# Refining a nanobody against a PAD1/JAB1-family protease

## The target and its site

The target is a bacterial protein, predicted to be a metal-dependent protease of the PAD1/JAB1 superfamily; the sequence may be one domain of it. The binder is a nanobody of 124 residues. Both chains are numbered sequentially as shown, so the antibody positions do not follow a standard scheme.

Target: MHIPIALRQEILTHLDACLPQEGCGLLGGKEDRCERFLAIPNELHSPNGFRMDAQAQLQAFLQMEDLGLDLLAFFHSHPRGPQVPSATDVAEFAYPGVVSLICVPDNKNWIVRGFDIRSDQVMEISLIWEK

Starting nanobody: DVQLVESGGGLVHPGGSLRLSCAASGRTENIVAEGWFRQAPGKDREFVAAISWKGDSTYYADSVQGRFTISRDNDKNSVYLQMNSLKPEDTAVYYCAALHLVENDGSVELKLYWGRGTQVTVSS

The predicted pose of the binder on its target:
Amino acid sequence: MHIPIALRQEILTHLDACLPQEGCGLLGGKEDRCERFLAIPNELHSPNGFRMDAQAQLQAFLQMEDLGLDLLAFFHSHPRGPQVPSATDVAEFAYPGVVSLICVPDNKNWIVRGFDIRSDQVMEISLIWEK
Amino acid sequence: DVQLVESGGGLVHPGGSLRLSCAASGRTENIVAEGWFRQAPGKDREFVAAISWKGDSTYYADSVQGRFTISRDNDKNSVYLQMNSLKPEDTAVYYCAALHLVENDGSVELKLYWGRGTQVTVSS
């Protein structure tokens, strides 16, 4: 999956502003190339879980529809780790064909890993950061 | 697939009330969120109200807060918009929207479904 470096920075700025709570959102694009970041408020206001705001989800999907974009990924942060999907992530966000990005703060940087979650199977996906 | 059908639109005087209904049919158990949007002539479609699937969280645009109430009847697979204290600025086509989980050949996607719209006209 291809992600522009500028888009990566937008995601991380949003997630950093959410700390110490989990941040979340959506990535839209075409084929395997991400084009738009869509921040979604975490309704739980929690460092240990997230729930996407219903108004924000509807508006984000309207925006993707208007732009002719497909949903390519969900993203959320694990402020205290782990760098992999949690048991809850696997149970609740197993969306075959939609990438789950897990973002973890590490010193002054962020670690971003992508996963395809299928029926309790987790496979890491290659991320390509593009200028 | 899900189908959405709006009803309850019409002509009303300022200060009046209308109740819009959105009936969902098909695979309604996979709905994640539902809401109402509206579009006035020459304007973009704008958010009006949303409700979570469980009906435990409701959301409103600032322009309708305190005047409109969204509710859900799970037994009828229907969402309602009670519109009170209507103003000429509320004149628009009102669209029901549902965010739906769709399965395709071992993959899933989230898809936004729209009703055909119902006209609301607030006029002297």

All structures and outcomes here were computed, not measured, so every conclusion about binding is a prediction.

In the starting model, the nanobody lay against a target helix, where its Ala33, Phe37, Ala50, Leu99 and Leu112 met a largely greasy surface including Ala54, Leu58, Phe61 and Leu62. At one end, binder Tyr59 reached target Glu43; at the other, CDR3 met the loop at Tyr95 and Pro96. Each round below tested one or more swaps on the best design so far.

## CDR3 and CDR2 along the helix

The first round tested Leu99→Val. Leu99, in CDR3, packed on the target's Gln57 and Phe61. The swap brought a large predicted loss, and the best design so far stayed unchanged. The model gave no reliable placement for Val99, so its contacts cannot be read; the shorter side chain probably filled the site less well.

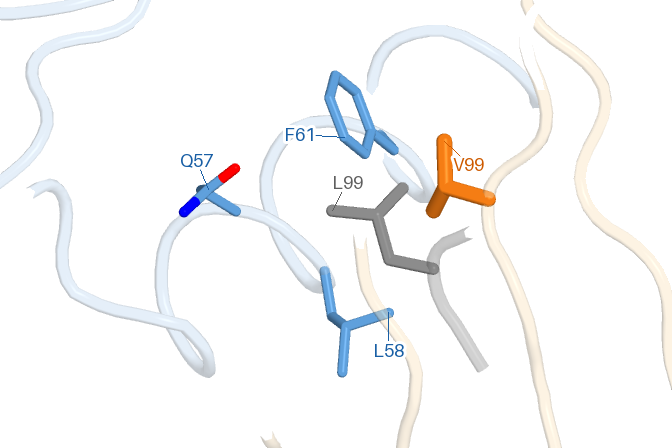
Leu99→Val near target Gln57, Leu58 and Phe61, with the old side chain gray, the new one orange and the target's residues blue. Only one of the repeated predictions is pictured each time, with dashes for its possible hydrogen bonds; a bond that most other predictions lack is treated as absent in the text.

Next came Tyr59→Val. Tyr59, in CDR2, hydrogen-bonded to target Glu43 and packed on Asp53, Ala54 and Gln55. Predicted affinity fell sharply, and Tyr59 was kept. No trustworthy pose emerged, but valine has neither an aromatic ring nor a hydroxyl, which likely cost the design its hold here.

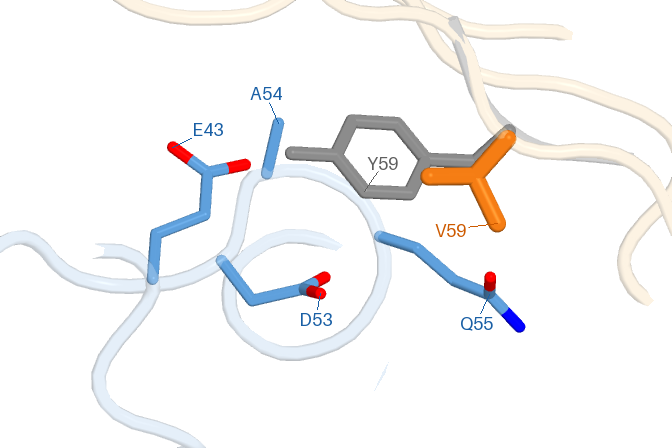
Tyr59→Val laid onto the earlier design's pose, near target Glu43, Asp53, Ala54 and Gln55.

The third round joined Ala33→Gln/Tyr59→Phe/Gly106→Pro. Ala33, in CDR1, packed on target Ala54 and Leu58; Tyr59 had the contacts just described; Gly106, in CDR3, only grazed Pro96 and Arg118. The trio scored far below the best design so far and was dropped. Its binding pose was too uncertain to interpret. Phe59 lacks tyrosine's hydroxyl and Gln33 puts a polar group against a greasy patch, but the blame cannot be divided among the three.

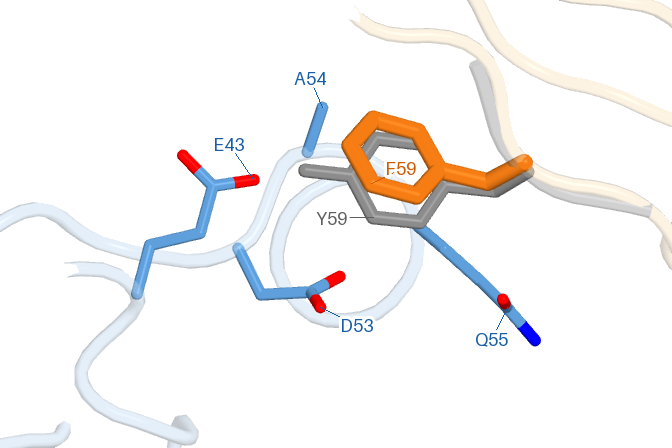
Tyr59→Phe laid onto the earlier design's pose, near target Glu43, Asp53, Ala54 and Gln55.

## CDR1 and the Tyr95 loop

Gly35→Ala followed. Gly35, in CDR1, made only slight contact with target Leu58. The variant was predicted to bind far worse, so glycine remained. With no dependable pose, the old contact explains little; one possibility is that there is no room for even a small side chain.

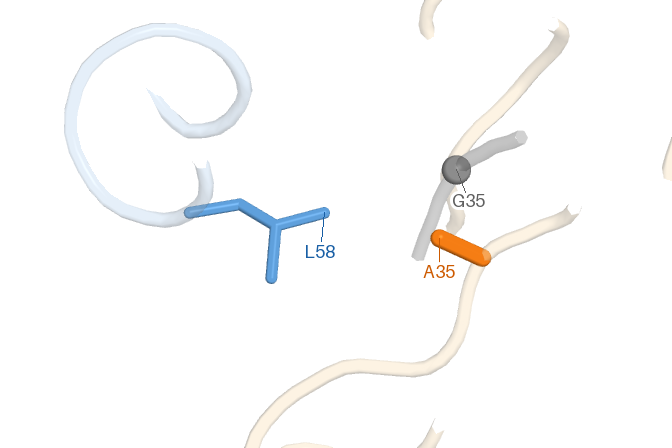
Gly35→Ala near target Leu58.

The next swap was Leu101→Phe, in CDR3, where the leucine packed on target Tyr95. This gave a plain predicted gain, and Phe101 was carried forward. The new residue still packed on Tyr95, while neighbouring Leu99 lost its packing on Gln57. An aromatic ring facing another may suit this spot better.

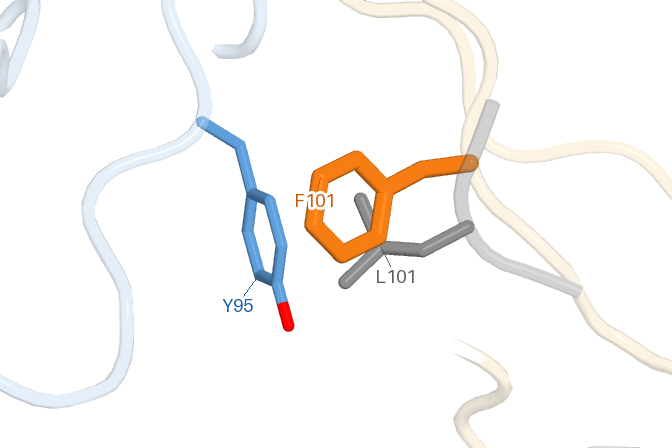
Leu101→Phe near target Tyr95.

Then Val32→Ile/Ala33→Phe/Val108→Phe were made together. In CDR1, Val32 brushed target Gln57 and Tyr95, and Ala33 packed on Leu58. In CDR3, Val108 packed on Tyr95 and Pro96, and its backbone hydrogen-bonded to the backbone of Pro96. Predicted affinity decreased greatly, and all three swaps were discarded. The model did not settle on a pose. Two added phenylalanines may be too much bulk for this surface, though the round cannot say which swap did the harm.

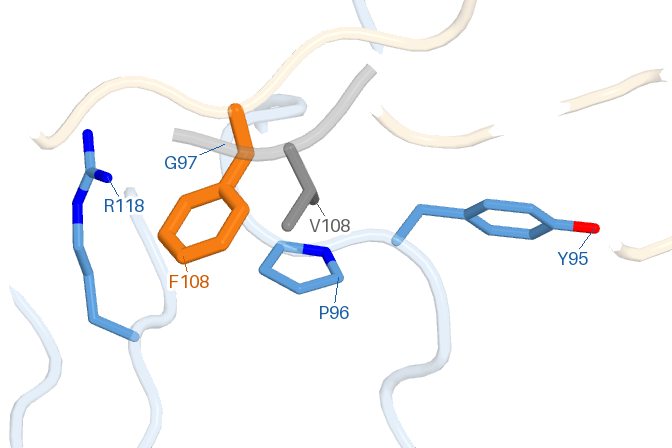
Val108→Phe near target Tyr95, Pro96, Gly97 and Arg118.

Gly35→Pro returned to the CDR1 glycine, still barely in contact with Leu58. The result was again a large predicted loss, and Gly35 stayed. The placement was unreliable here too. Like alanine, proline is bulkier than glycine, which fits the idea of a tight spot.

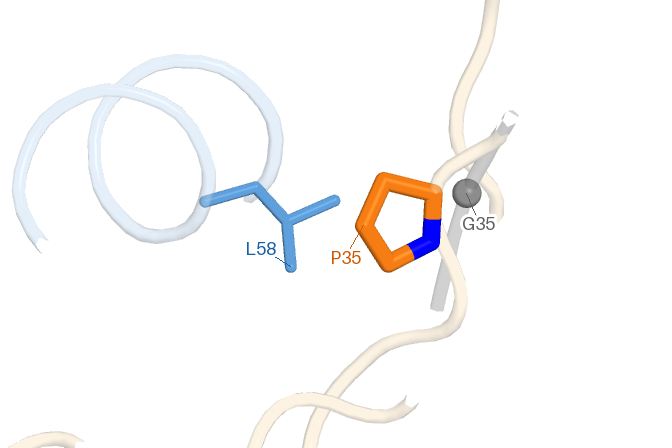
Gly35→Pro laid onto the earlier design's pose, near target Leu58.

## The centre of the helix

Ala50→Gly came next. Ala50, in CDR2, packed on target Gln55. The glycine variant scored far below the best design so far, and alanine was retained. Gly50 no longer packed on Gln55 and only skimmed Leu58. Losing the methyl group probably removed useful contact.

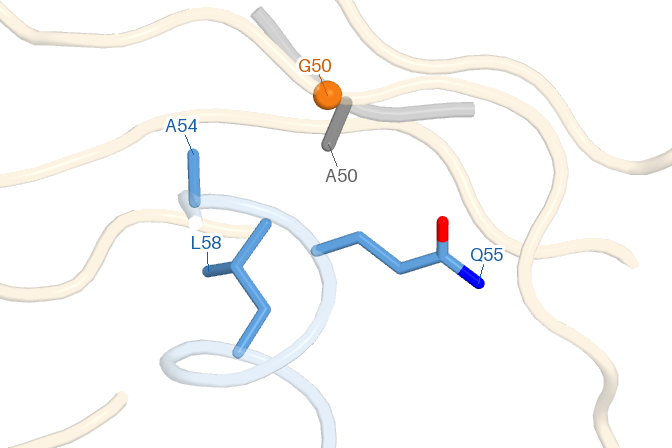
Ala50→Gly near target Ala54, Gln55 and Leu58.

Leu99→Ile revisited the CDR3 leucine, which now packed on Phe61 alone. The prediction was essentially level, so the best design so far kept Leu99. Ile99 packed on Gln57, Leu58 and Phe61, yet this broader contact earned nothing. Isoleucine matches leucine in size, which may be why it was tolerated.

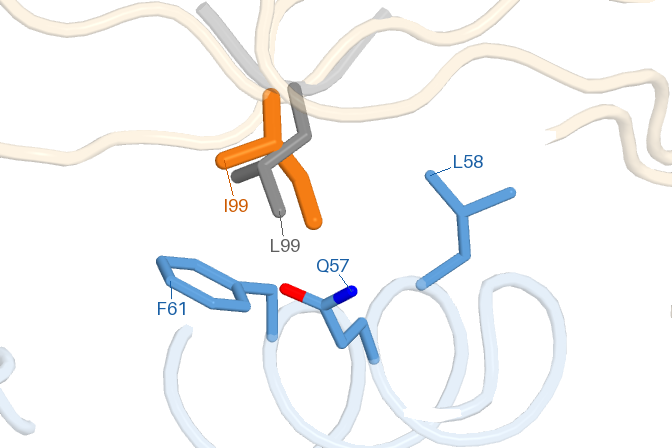
Leu99→Ile near target Gln57, Leu58 and Phe61.

## From the helix to the Tyr95 loop

A triple swap followed: Val32→Lys/Ala33→Ile/Leu110→Trp. Val32 barely met target Gln57 and Tyr95, Ala33 packed on Leu58, and Leu110, in CDR3, packed on Phe61, Leu71 and Phe74. Predicted affinity rose, and all three were carried forward. The Lys32 side chain hydrogen-bonded to the backbone of Ala94 and packed on Tyr95. Ile33 packed on Ala54, Gln57 and Leu58. Trp110 packed on Phe61, Leu71, Tyr95 and Pro96, its side chain also hydrogen-bonding to the backbone of Pro96. Some packing on Gln55 and Gln59 by other binder residues was lost. Larger side chains with more to offer the target plausibly helped, but the gain belongs to the set.

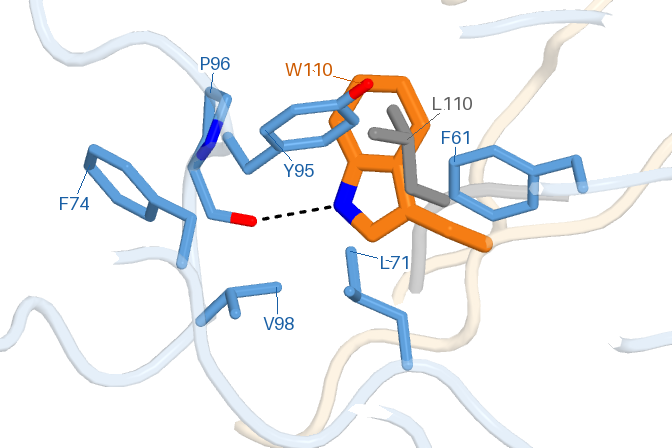
Leu110→Trp near target Phe61, Leu71, Phe74, Tyr95, Pro96 and Val98.

## CDR2 beside Glu43 and Arg51

Ser57→Arg changed a CDR2 residue that scarcely met target Arg51. The variant was predicted to bind better, and Arg57 joined the best design so far. It formed a salt bridge with Glu43, although it also sat near the like-charged Arg51. The attraction to Glu43 likely outweighed that repulsion.

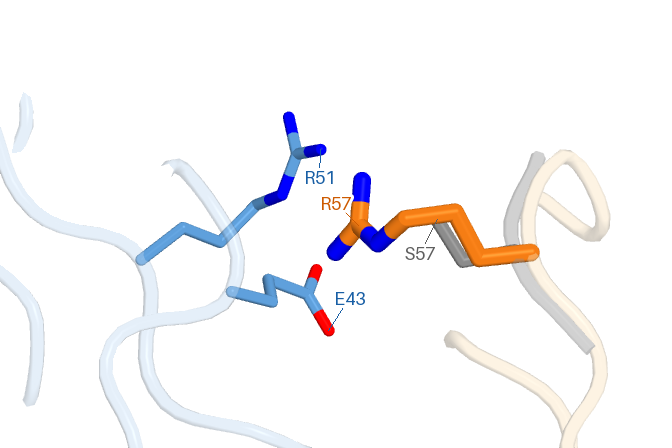
Ser57→Arg near target Glu43 and Arg51.

## The outlying loop positions

Asn104→Arg tested a CDR3 residue with no steady target contact. It made no real difference to the prediction, and Asn104 stayed. Arg104 found no steady partner either, so its added charge had nothing evident to act on.

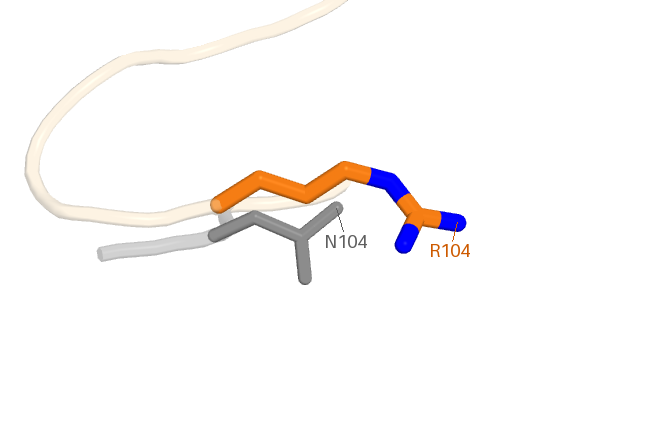
Asn104→Arg, with no target residue close enough to be drawn.

Ser52→Val/His100→Gly paired a CDR2 swap with a CDR3 one; neither original residue held a steady target contact. The pair gave a predicted gain, and both swaps were kept. Val52 merely touched Ala54 and Gly100 touched nothing steadily, so the contacts do not explain the improvement or show which swap mattered.

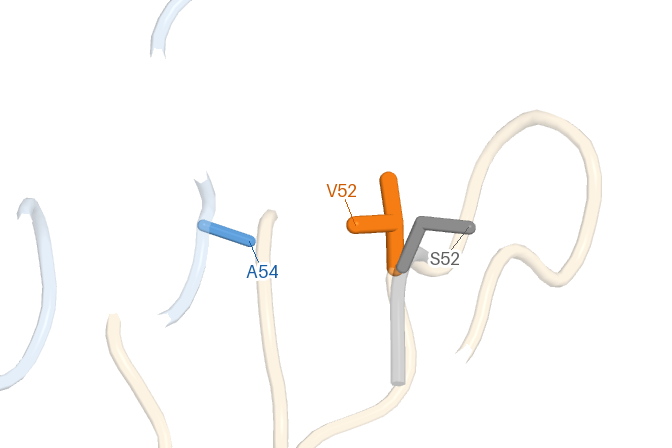
Ser52→Val near target Ala54.

## CDR3 against Phe61

Asn30→Ser/Leu99→Ile/Phe101→Ser were tried together. Leu99 packed on target Phe61, while Asn30 in CDR1 and Phe101 in CDR3 now had no steady contact. The combination scored about level with the best design so far, which was left as it was. Ile99 again packed on Gln57, Leu58 and Phe61, but binder Phe47 lost its packing on Gln59. Ser30 and Ser101 made no steady contact, in keeping with the flat result.

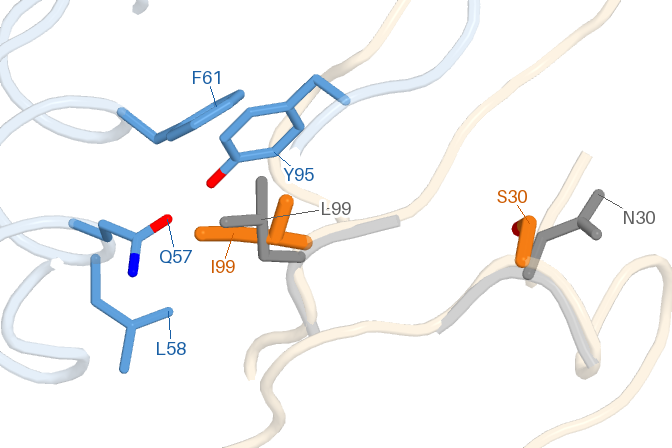
Leu99→Ile and Asn30→Ser near target Gln57, Leu58, Phe61 and Tyr95.

Leu99→Phe tested an aromatic ring in place of the leucine on Phe61. The outcome was a large predicted loss, and Leu99 was retained. Phe99 still packed on Phe61, but Lys32 lost both its hydrogen bond to Ala94 and its packing on Tyr95. The bulkier ring may have disturbed its surroundings.

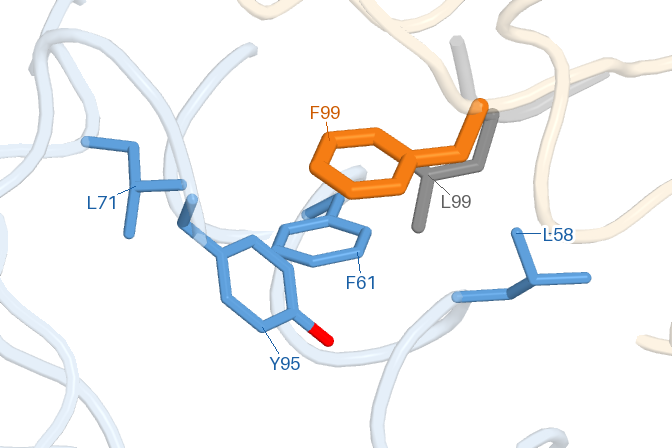
Leu99→Phe near target Leu58, Phe61, Leu71 and Tyr95.

## The finished interface

The overall best was the design that gained Val52 and Gly100. It carries seven swaps from the start, Val32→Lys/Ala33→Ile/Ser52→Val/Ser57→Arg/His100→Gly/Leu101→Phe/Leu110→Trp, and is predicted to bind far better than the starting nanobody.

Final nanobody: DVQLVESGGGLVHPGGSLRLSCAASGRTENIKIEGWFRQAPGKDREFVAAIVWKGDRTYYADSVQGRFTISRDNDKNSVYLQMNSLKPEDTAVYYCAALGFVENDGSVEWKLYWGRGTQVTVSS

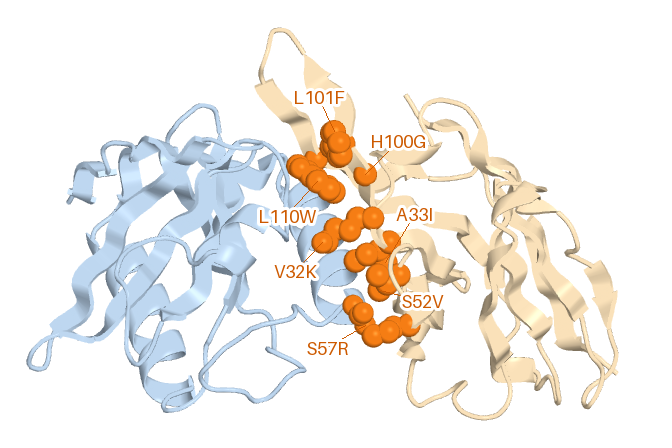
The whole final complex, with the target pale blue, the binder pale orange and the side chains that differ from the start shown as orange spheres.

## What this target wants from a binder

The predictions favor a greasy centre with polar anchors around it. Against the helix, position 99 wants a leucine or isoleucine: valine and phenylalanine both fared far worse. Position 50 favors alanine over glycine, and position 35 should stay glycine. Isoleucine at 33 belonged to a successful set, whereas glutamine and phenylalanine there appeared only in failed ones, so that preference is tentative.

At the Glu43 end, tyrosine is the safest choice at 59, and a positive charge at 57 is favored despite nearby Arg51. At the Tyr95 loop, lysine at 32 and tryptophan at 110 offer side-chain hydrogen bonds to the target's backbone, though they were tested only together with Ile33. Phenylalanine at 101 helped when introduced, but its later lack of steady contact leaves its lasting value unclear.

Things to avoid are added bulk at 35, a misfit in size at 99, and the loss of Tyr59. Charge placed out of the target's reach, as at 104, is predicted to bring nothing.